The target is emfourin, a protealysin inhibitor from Bacteroidota.

Target sequence: MRYRIEISGGFSGIPKTYEGRANIEKEQLEKIIHYLEENTNESNPDLRDGQQYSFQIEEGTQSHSALFTEKSLPTELRQLLEQLAHPN

Starting antibody Fv, numbered sequentially along each chain: VH: EVQLQQSGAELARPGASVKLSCKASGYTFTIYFIQWVKQRPGQGLEWIGAIDPDNGKSRYIQNFKGKATLTADKSSSTAYMQLSSLASEDSAVYYCARDGLLPLDDDNDYWGQGTSVTVSS VL: DIVMTQSPASLSMAIGEKVTIRCITSTDVRSNLNWYQQKPGEPPKLLISEDNTLLPGVPSRFSSSGYGTDFVFTIENMLSEDVADYYCLQFYDGLPTFGGGTKLEIK

Predicted starting complex, target first:
């Protein structure tokens, strides 16, 4: 899985990007893709009410992206971001 | 445990420059921003700016543009703030801080102990 | 820069009394406001994060309310350990600004 995750709208006004490649367990990957597909092409929420999370992933020939707010970010994507931000 | 260890007190002459350090330990330095805050004796807090230690990108409040310069050294896990053209109003305690950024972080903030800067003629 | 008006600048309260501190912002900051406590000789400590969220380990006698431009910080039943300086901070525009602070003392 190739990924690019951007955190924006936070305290410093500086976007933080996490990107690279990762091996994700099949069950976890299926949940991640499910949440991204449910939120593909949604209208942007209010950009100035807390942090925002932009997820972009590529798996094989498929590409998925979605935008989440602090309130809308699913538990599975919180866990993924924690995993990818702390490699090892 | 997360710790921010700041450099010792500075005594400087007007017009000089000083470079303050903030050494991070207990976490991966490049994951989080480092913030800097000023506090003049007996007065309130002023936010100065922040830096992303991974790429050196920084942001300053208007009053500190040209006064403060933020840098970071990934190899030593140390953030720096240089203050230039020192004047009496720059006499203060300067703090570095790290907030939570990731959604599963604990909500605690982490602060250095502060560095006192005294500008005297 | 967003201007923060924090009041009162100082407050003298007896133990067990209710403390009220107000913070007014020059523009709508939505829920993007934090409250900090600073005891003498110590760095600031975050007590209440955005959207009036009390941090874990902070006693329940601390609370805040407000949204937009008018925010209130409250200590129910003041204790001697609450003697400190208190600050609001907005971060809506990514250029955080502190309120002027409130010095809280025991009467």
């Amino acid at each position: 899985m190739r990924y690019r995750i951007e955190i924006s709208g936070g305290f410093s006004g500086i976007p933080k990007t996490y990107e690279g490649r990762a091996n994700i367990e099949k069950e976890q990957l299926e949940k991640i893709i499910h949440y991204l597909e449910e939120n593909t092409n949604e209208s942007n929420p209010d950009l100035r009410d807390g942090q925002q999370y932009s997820f972009q992933i590529e798996e094989g020939t498929q590409s998925h992206s979605a935008l989440f707010t602090e309130k809308s970010l699913p538990t599975e994507l919180r866990q993924l971001l924690e995993q990818l931000a702390h490699p090892n | 445990e997360v710790q921010l260890q700041q450099s010792g007190a500075e005594l400087a002459r007007p017009g000089a420059s000083v470079k303050l350090s903030c050494k991070a330990s207990g976490y991966t330095f490049t994951i989080y921003f480092i913030q800097w805050v000023k506090q003049r004796p007996g007065q309130g807090l002023e936010w100065i700016g922040a830096i992303d230690p991974d790429n050196g990108k920084s942001r300053y409040i208007q009053n500190f543009k040209g006064k403060a310069t933020l840098t970071a050294d990934k190899s030593s896990s140390t953030a720096y703030m240089q203050l230039s053209s020192l004047a009496s109003e720059d006499s203060a305690v300067y703090y570095c801080a790290r907030d939570g950024l990731l959604p599963l972080d604990d909500d605690n903030d982490y602060w250095g102990q502060g560095t006192s800067v005294t500008v005297s003629s | 820069d967003i201007v923060m008006t924090q009041s009162p600048a100082s407050l003298s309260m007896a133990i067990g009394e209710k403390v009220t501190i107000r913070c007014i912002t020059s523009t709508d900051v939505r829920s993007n406001l934090n409250w900090y406590q600073q005891k003498p000789g110590e760095p600031p400590k975050l007590l209440i994060s955005e959207d009036n969220t009390l941090l874990p380990g902070v006693p329940s006698r601390f609370s805040s309310s407000g949204y937009g431009t008018d925010f209130v910080f409250t200590i129910e039943n003041m204790l001697s350990e609450d003697v400190a300086d208190y600050y609001c901070l907005q971060f809506y525009d990514g250029l955080p600004t502190f309120g002027g602070g409130t010095k809280l003392e025991i009467k």

All structures and binding effects described here are predicted by computation, and none has been measured in the laboratory.

## Variant 1

VH S58V/VL P96L is predicted to be severely damaging relative to the starting design, our first incumbent. VH S58, in CDR-H2, only grazes target I14, whereas VL P96, in CDR-L3, rests against target F11. Leucine is bulkier than proline and frees the backbone, so it could disturb the seat for that ring. The variant cannot be placed reliably on the target, however, and either change could be responsible.

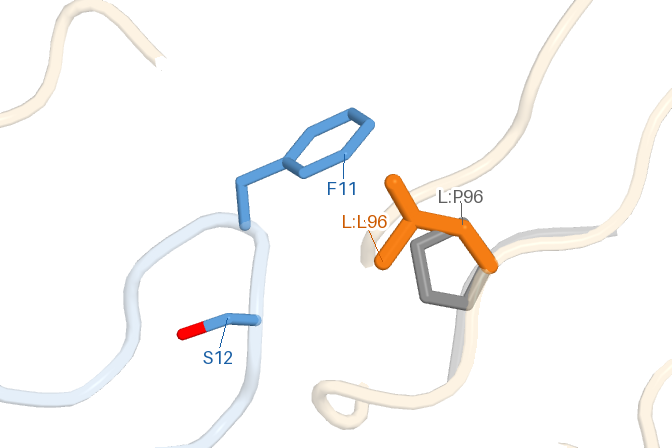
VL P96L near target F11 and S12, with the variant laid onto the earlier pose, the old side chain gray, the new one orange and target residues blue. The close-ups each come from a single predicted structure, whose polar contacts are dashed; the discussion ignores those that don't recur across predictions.

## Variant 2

For VL S31N/P96L, the prediction is again severely damaging, with no dependable binding pose. In the incumbent, VL S31 of CDR-L1 hydrogen-bonds to target D49, and asparagine may be too long to reproduce that geometry. Suspicion falls more on VL P96L, since this variant and the previous one both replace the proline beside target F11.

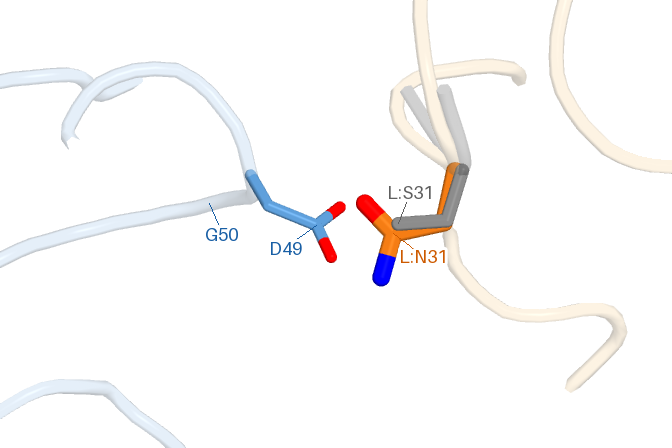
VL S31N near target D49 and G50, with the variant laid onto the earlier pose.

## Variant 3

VH D99L/VL P96I is also predicted to be highly damaging. VH D99, in CDR-H3, lies at the fringe of target F11, so both changes put branched hydrocarbon near the same ring. That sounds suitable for a phenylalanine, but no convincing complex emerges. Shape may matter more here than added hydrophobicity.

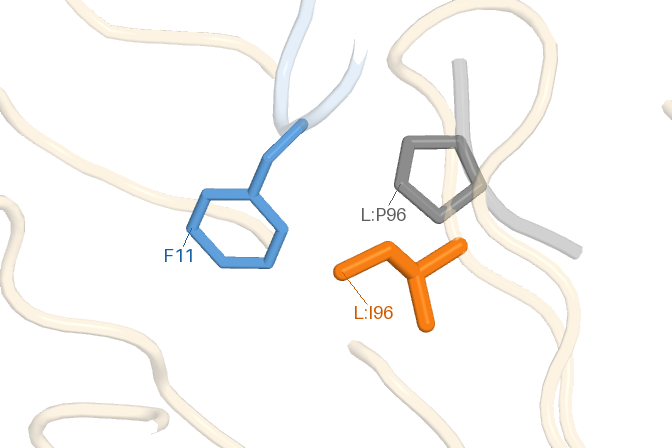
VL P96I beside target F11.

## Variant 4

VH D99E/P103W is predicted to be advantageous. With an extra methylene, VH E99 lies against target F11 and hydrogen-bonds to target S12. Further along CDR-H3, VH P103 touched target Y53, L73, R78 and L81. The tryptophan keeps target Y53 and L81, extends to I7, K16 and Q51, and hydrogen-bonds to Y18. A broad indole with a polar NH seems well suited to this partly hydrophobic patch between strands and helix.

VH L101 gives up its contacts with target I7, K16 and Q51, while VH W47 and R59 gain target S12, and VH L102 gains target E70. The credit belongs to the pair of changes, and both are carried forward in the new incumbent.

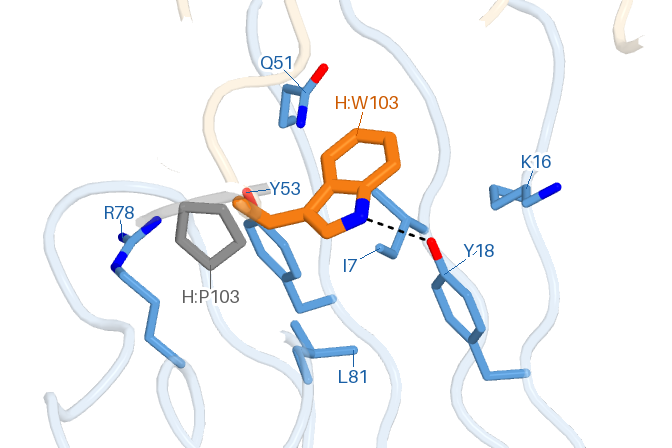
VH P103W among target I7, K16, Y18, Q51, Y53, R78 and L81.

## Variant 5

The combination VH D106N/VL P96I is predicted to be damaging. VH 106, in CDR-H3, makes no lasting target contact as either residue. VL I96 still touches target F11, but VH Q35 loses that ring and VH W47 loses target S12, despite new backbone hydrogen bonds from VH I31 to target K16 and Y18. Isoleucine may unsettle the packing around the target loop, though an indirect effect of removing the charge is possible.

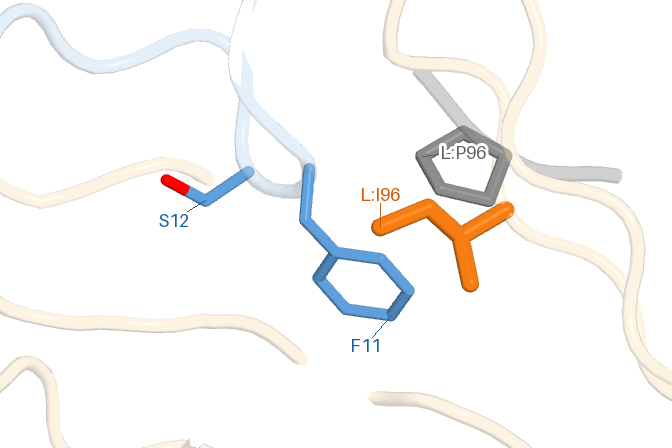
VL P96I beside target F11 and S12.

## Variant 6

VH I31Y/L104V comes out as damaging in the prediction. In CDR-H1, tyrosine keeps the isoleucine's contact with target H86, while in CDR-H3 the shorter valine loses the leucine's contact with target E82. VH W103 trades target K16 and Q51 for E82 and A85 on the helix. That drift away from the strands may be the cost, though either change could cause it.

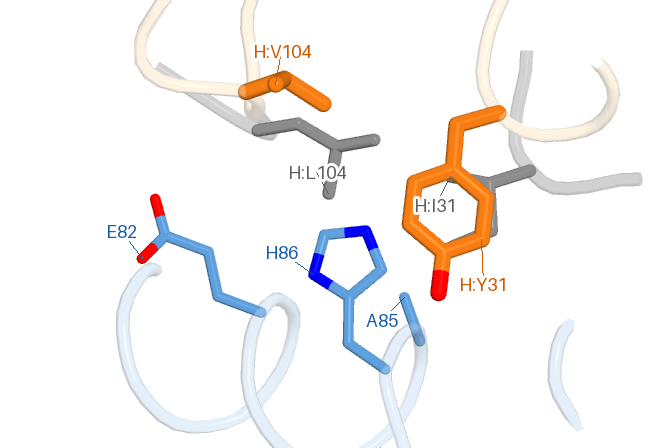
VH I31Y and L104V near target E82, A85 and H86.

## Variant 7

With VH F33N/VL P96L, the predicted effect is severely damaging. VH F33, in CDR-H1, covers target I14 and K16; asparagine hydrogen-bonds to the lysine but gives up that packing. VL L96 only brushes target F11 and S12, and VH Q35 also loses target F11. The likely explanation is a looser hydrophobic grip on the loop, which the new polar contact does not repay.

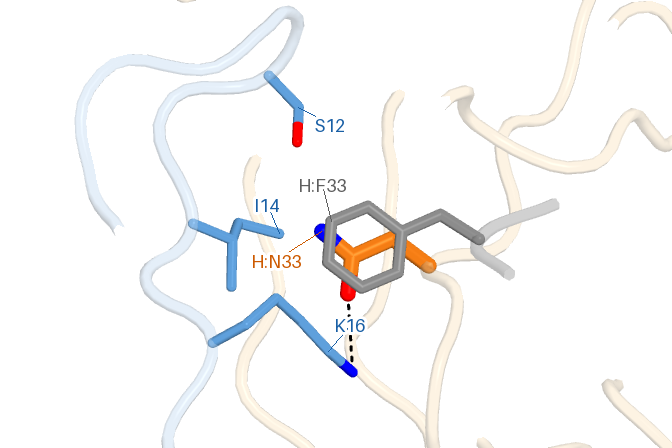
VH F33N near target S12, I14 and K16.

## Variant 8

VH F33H/VL F91L is predicted to be strongly damaging, and its pose cannot be trusted. The incumbent uses VH F33 against target I14 and K16, and VL F91, in CDR-L3, against target F11. Histidine is smaller and more polar, and leucine lacks a flat aromatic face, so both changes plausibly weaken the enclosure of the target loop.

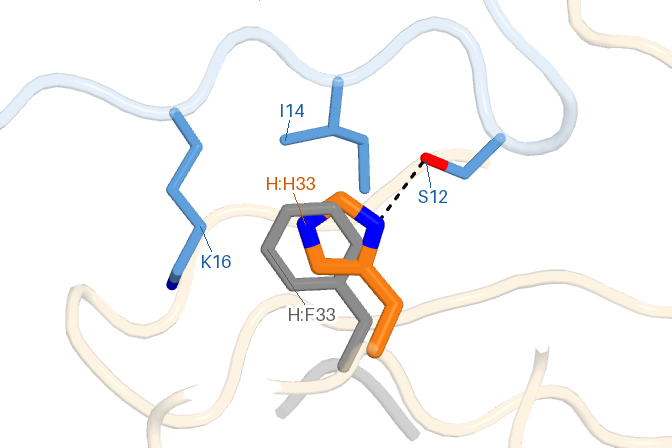
VH F33H near target S12, I14 and K16.

## Variant 9

Changing VH W103I/VL G94P is predicted to be very damaging as well, leaving no credible pose. Isoleucine can neither span the tryptophan's patch, from target I7 to L81, nor hydrogen-bond to target Y18. VL G94, in CDR-L3, skims target G10 through G13, and proline would restrict its backbone. Either could be enough.

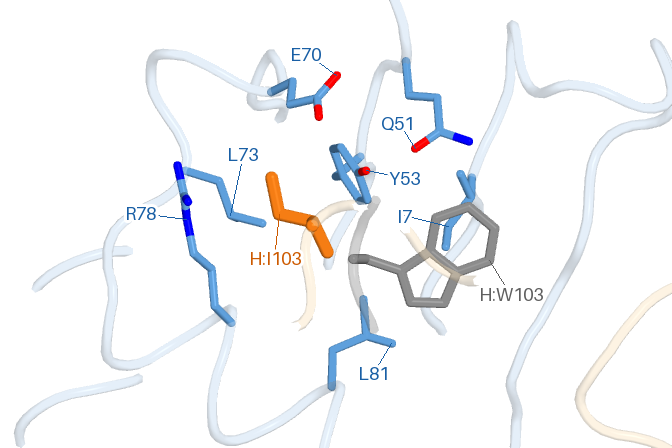
VH W103I near target I7, Q51, Y53, E70, L73, R78 and L81.

## Variant 10

VH A50T/R59M, both in CDR-H2, is predicted to be damaging. Threonine turns alanine's marginal contact with target S12 and I14 into real packing. Methionine keeps target I14 but loses the arginine's contact with G13 and its hydrogen bond to the S12 backbone. VH W47 and E99 also let go of target S12. This glycine-rich loop exposes its backbone, and seems to prefer polar partners to extra bulk.

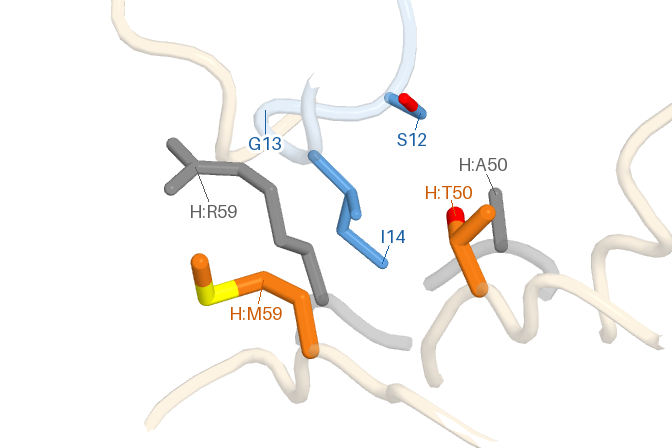
VH R59M and A50T beside target S12, G13 and I14.

## Variant 11

The prediction for VH K57W/VL G94V is damaging. Both positions were only lightly engaged; now the CDR-H2 tryptophan lies against target P15 and the valine against target G13. But VH R59 loses target G13, and both VH R59 and E99 lose their hydrogen bonds to target S12. The larger side chains may nudge the loop away from its existing partners.

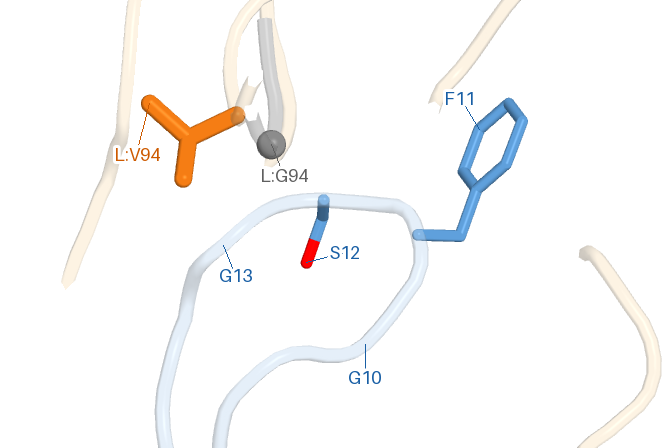
VL G94V beside target G10, F11, S12 and G13.

## Variant 12

VH L102N/VL N32R is predicted to be tolerated, with no clear gain, so the incumbent stays. In CDR-H3, VH L102 touched target E70 and hydrogen-bonded through its backbone to target R78; asparagine instead hydrogen-bonds to target Q51 and E70. In CDR-L1, arginine replaces a faint contact with target D49 by a hydrogen bond to the target G9 backbone. VH E99 loses its bond to target S12, so gains and losses may simply cancel.

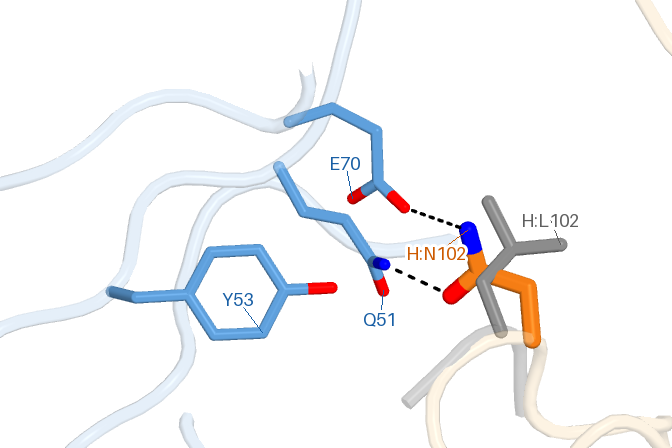
VH L102N near target Q51, Y53 and E70.

## Variant 13

VH K57L/VL G94S is predicted to be advantageous. Leucine settles against target P15, a nonpolar surface the lysine hardly used. Serine hydrogen-bonds to the backbone of target G10, which glycine only skimmed. VL F91 also gains target G10 and VL N32 bonds to the target G50 backbone, although VH Q35 loses target F11.

Variant 11 also reached target P15, so that contact alone does not ensure a gain. These smaller residues appear to fit without displacing VH R59 and E99 from target S12. Both changes enter the new incumbent.

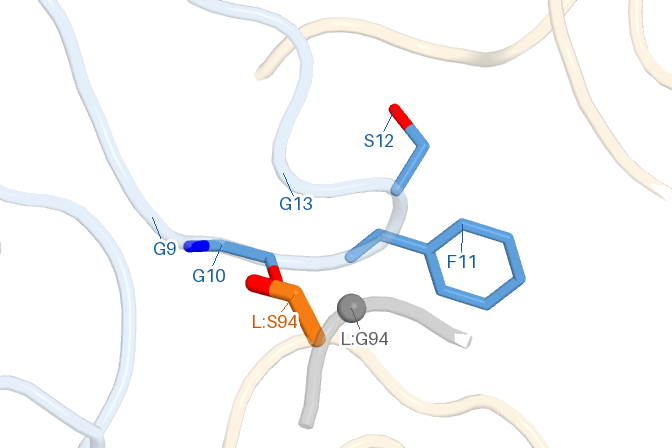
VL G94S beside target G9, G10, F11, S12 and G13.

## Variant 14

VH I31S/L104Y is predicted to be severely damaging. Serine exchanges the isoleucine's contact with target P87 for packing against A85 and hydrogen bonds involving Y18 and A85. Tyrosine keeps the leucine's contact with target H86 and adds E82. Yet VH W103 again slides toward target E82 and A85, losing K16, Q51 and its hydrogen bond to Y18. As in variant 6, the tryptophan's position seems to outweigh contacts gained nearby.

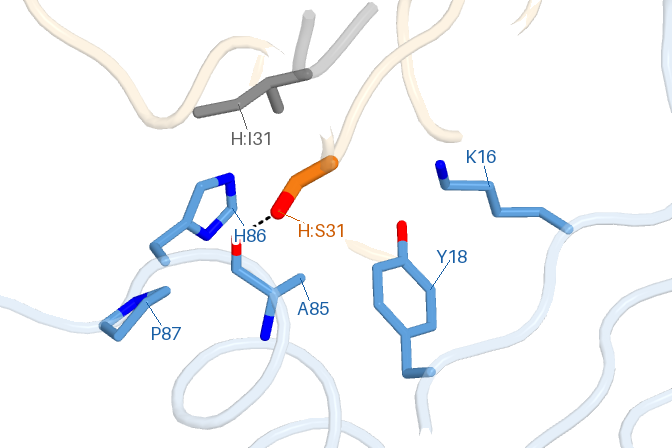
VH I31S near target K16, Y18, A85, H86 and P87.

## Variant 15

In the prediction, VH I31S/L102M is tolerated and essentially neutral, leaving the incumbent in place. Serine loses target P87 and finds no steady replacement. Methionine, similar to leucine in size and character, preserves the contact with target E70 and the backbone hydrogen bond to R78. Since VH I31S is accepted here, VH L104Y becomes the likelier cause of the damage in variant 14.

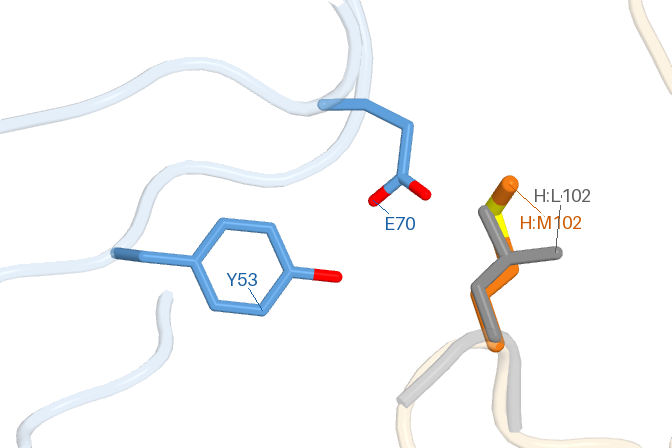
VH L102M near target Y53 and E70.

## Variant 16

VH D54I/L57I, both in CDR-H2, is predicted to be highly damaging. VH I54 lies against target T17 and Y18 but cannot form the aspartate's salt bridge with K16. VH I57 loses target P15 and only grazes I14. The pose shifts, with CDR-H1 gaining contacts while VH R59 and E99 lose their hydrogen bonds to target S12. The missing charge pair and the altered branching could both contribute.

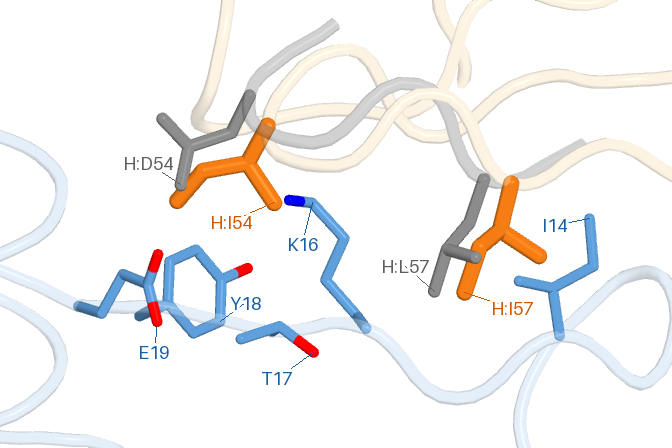
VH D54I and L57I near target I14, K16, T17, Y18 and E19, with the old binder laid onto the new pose.

## The final design

The best design overall is variant 13, carrying VH K57L/D99E/P103W and VL G94S. It is predicted to be far better than the start, with a confidently modelled interface.

Final sequence: VH: EVQLQQSGAELARPGASVKLSCKASGYTFTIYFIQWVKQRPGQGLEWIGAIDPDNGLSRYIQNFKGKATLTADKSSSTAYMQLSSLASEDSAVYYCAREGLLWLDDDNDYWGQGTSVTVSS VL: DIVMTQSPASLSMAIGEKVTIRCITSTDVRSNLNWYQQKPGEPPKLLISEDNTLLPGVPSRFSSSGYGTDFVFTIENMLSEDVADYYCLQFYDSLPTFGGGTKLEIK

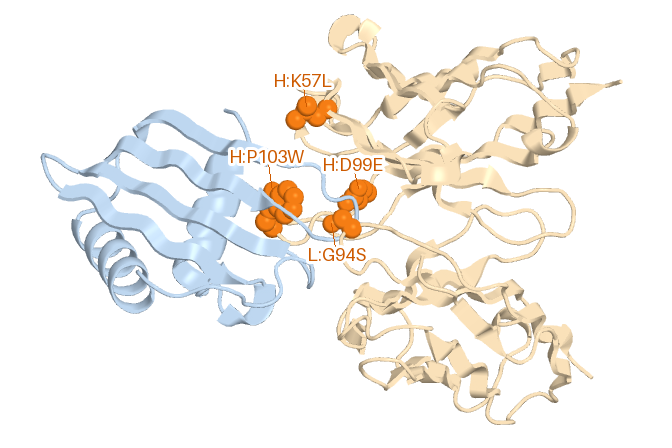
The final complex, with the target pale blue, the binder pale orange and side chains that differ from the start as orange spheres.

## What the target wants

The predictions favor a close fit around the target loop from G10 to P15. Target F11 is enclosed by VH W47 and E99 and VL L89, F91 and P96, while VH F33 covers target I14 and K16, and a moderately sized hydrophobe at VH 57 meets target P15. The loop's polar groups suit arginine at VH 59, glutamate at VH 99 and a small serine at VL 94.

The other anchor is a large aromatic, VH W103, spanning target I7, K16, Y18, Q51, Y53 and L81. Around these anchors, complementary charges pair VH D52 and D54 with target K16, VL R30 with target D46, and VL D51 with target K71. VL Y92 and D93 add hydrogen bonds around target R48.

VH 31 and 102 appear more permissive. The predictions argue against replacing VL P96 with leucine or isoleucine, giving up the VH F33, VH W103 or VL F91 rings, exchanging VH R59 or D54 for hydrophobes, and resizing VH L104. These changes all came in pairs, so the individual assignments remain inferences. Added contacts are favored mainly when the target loop and VH W103 stay seated.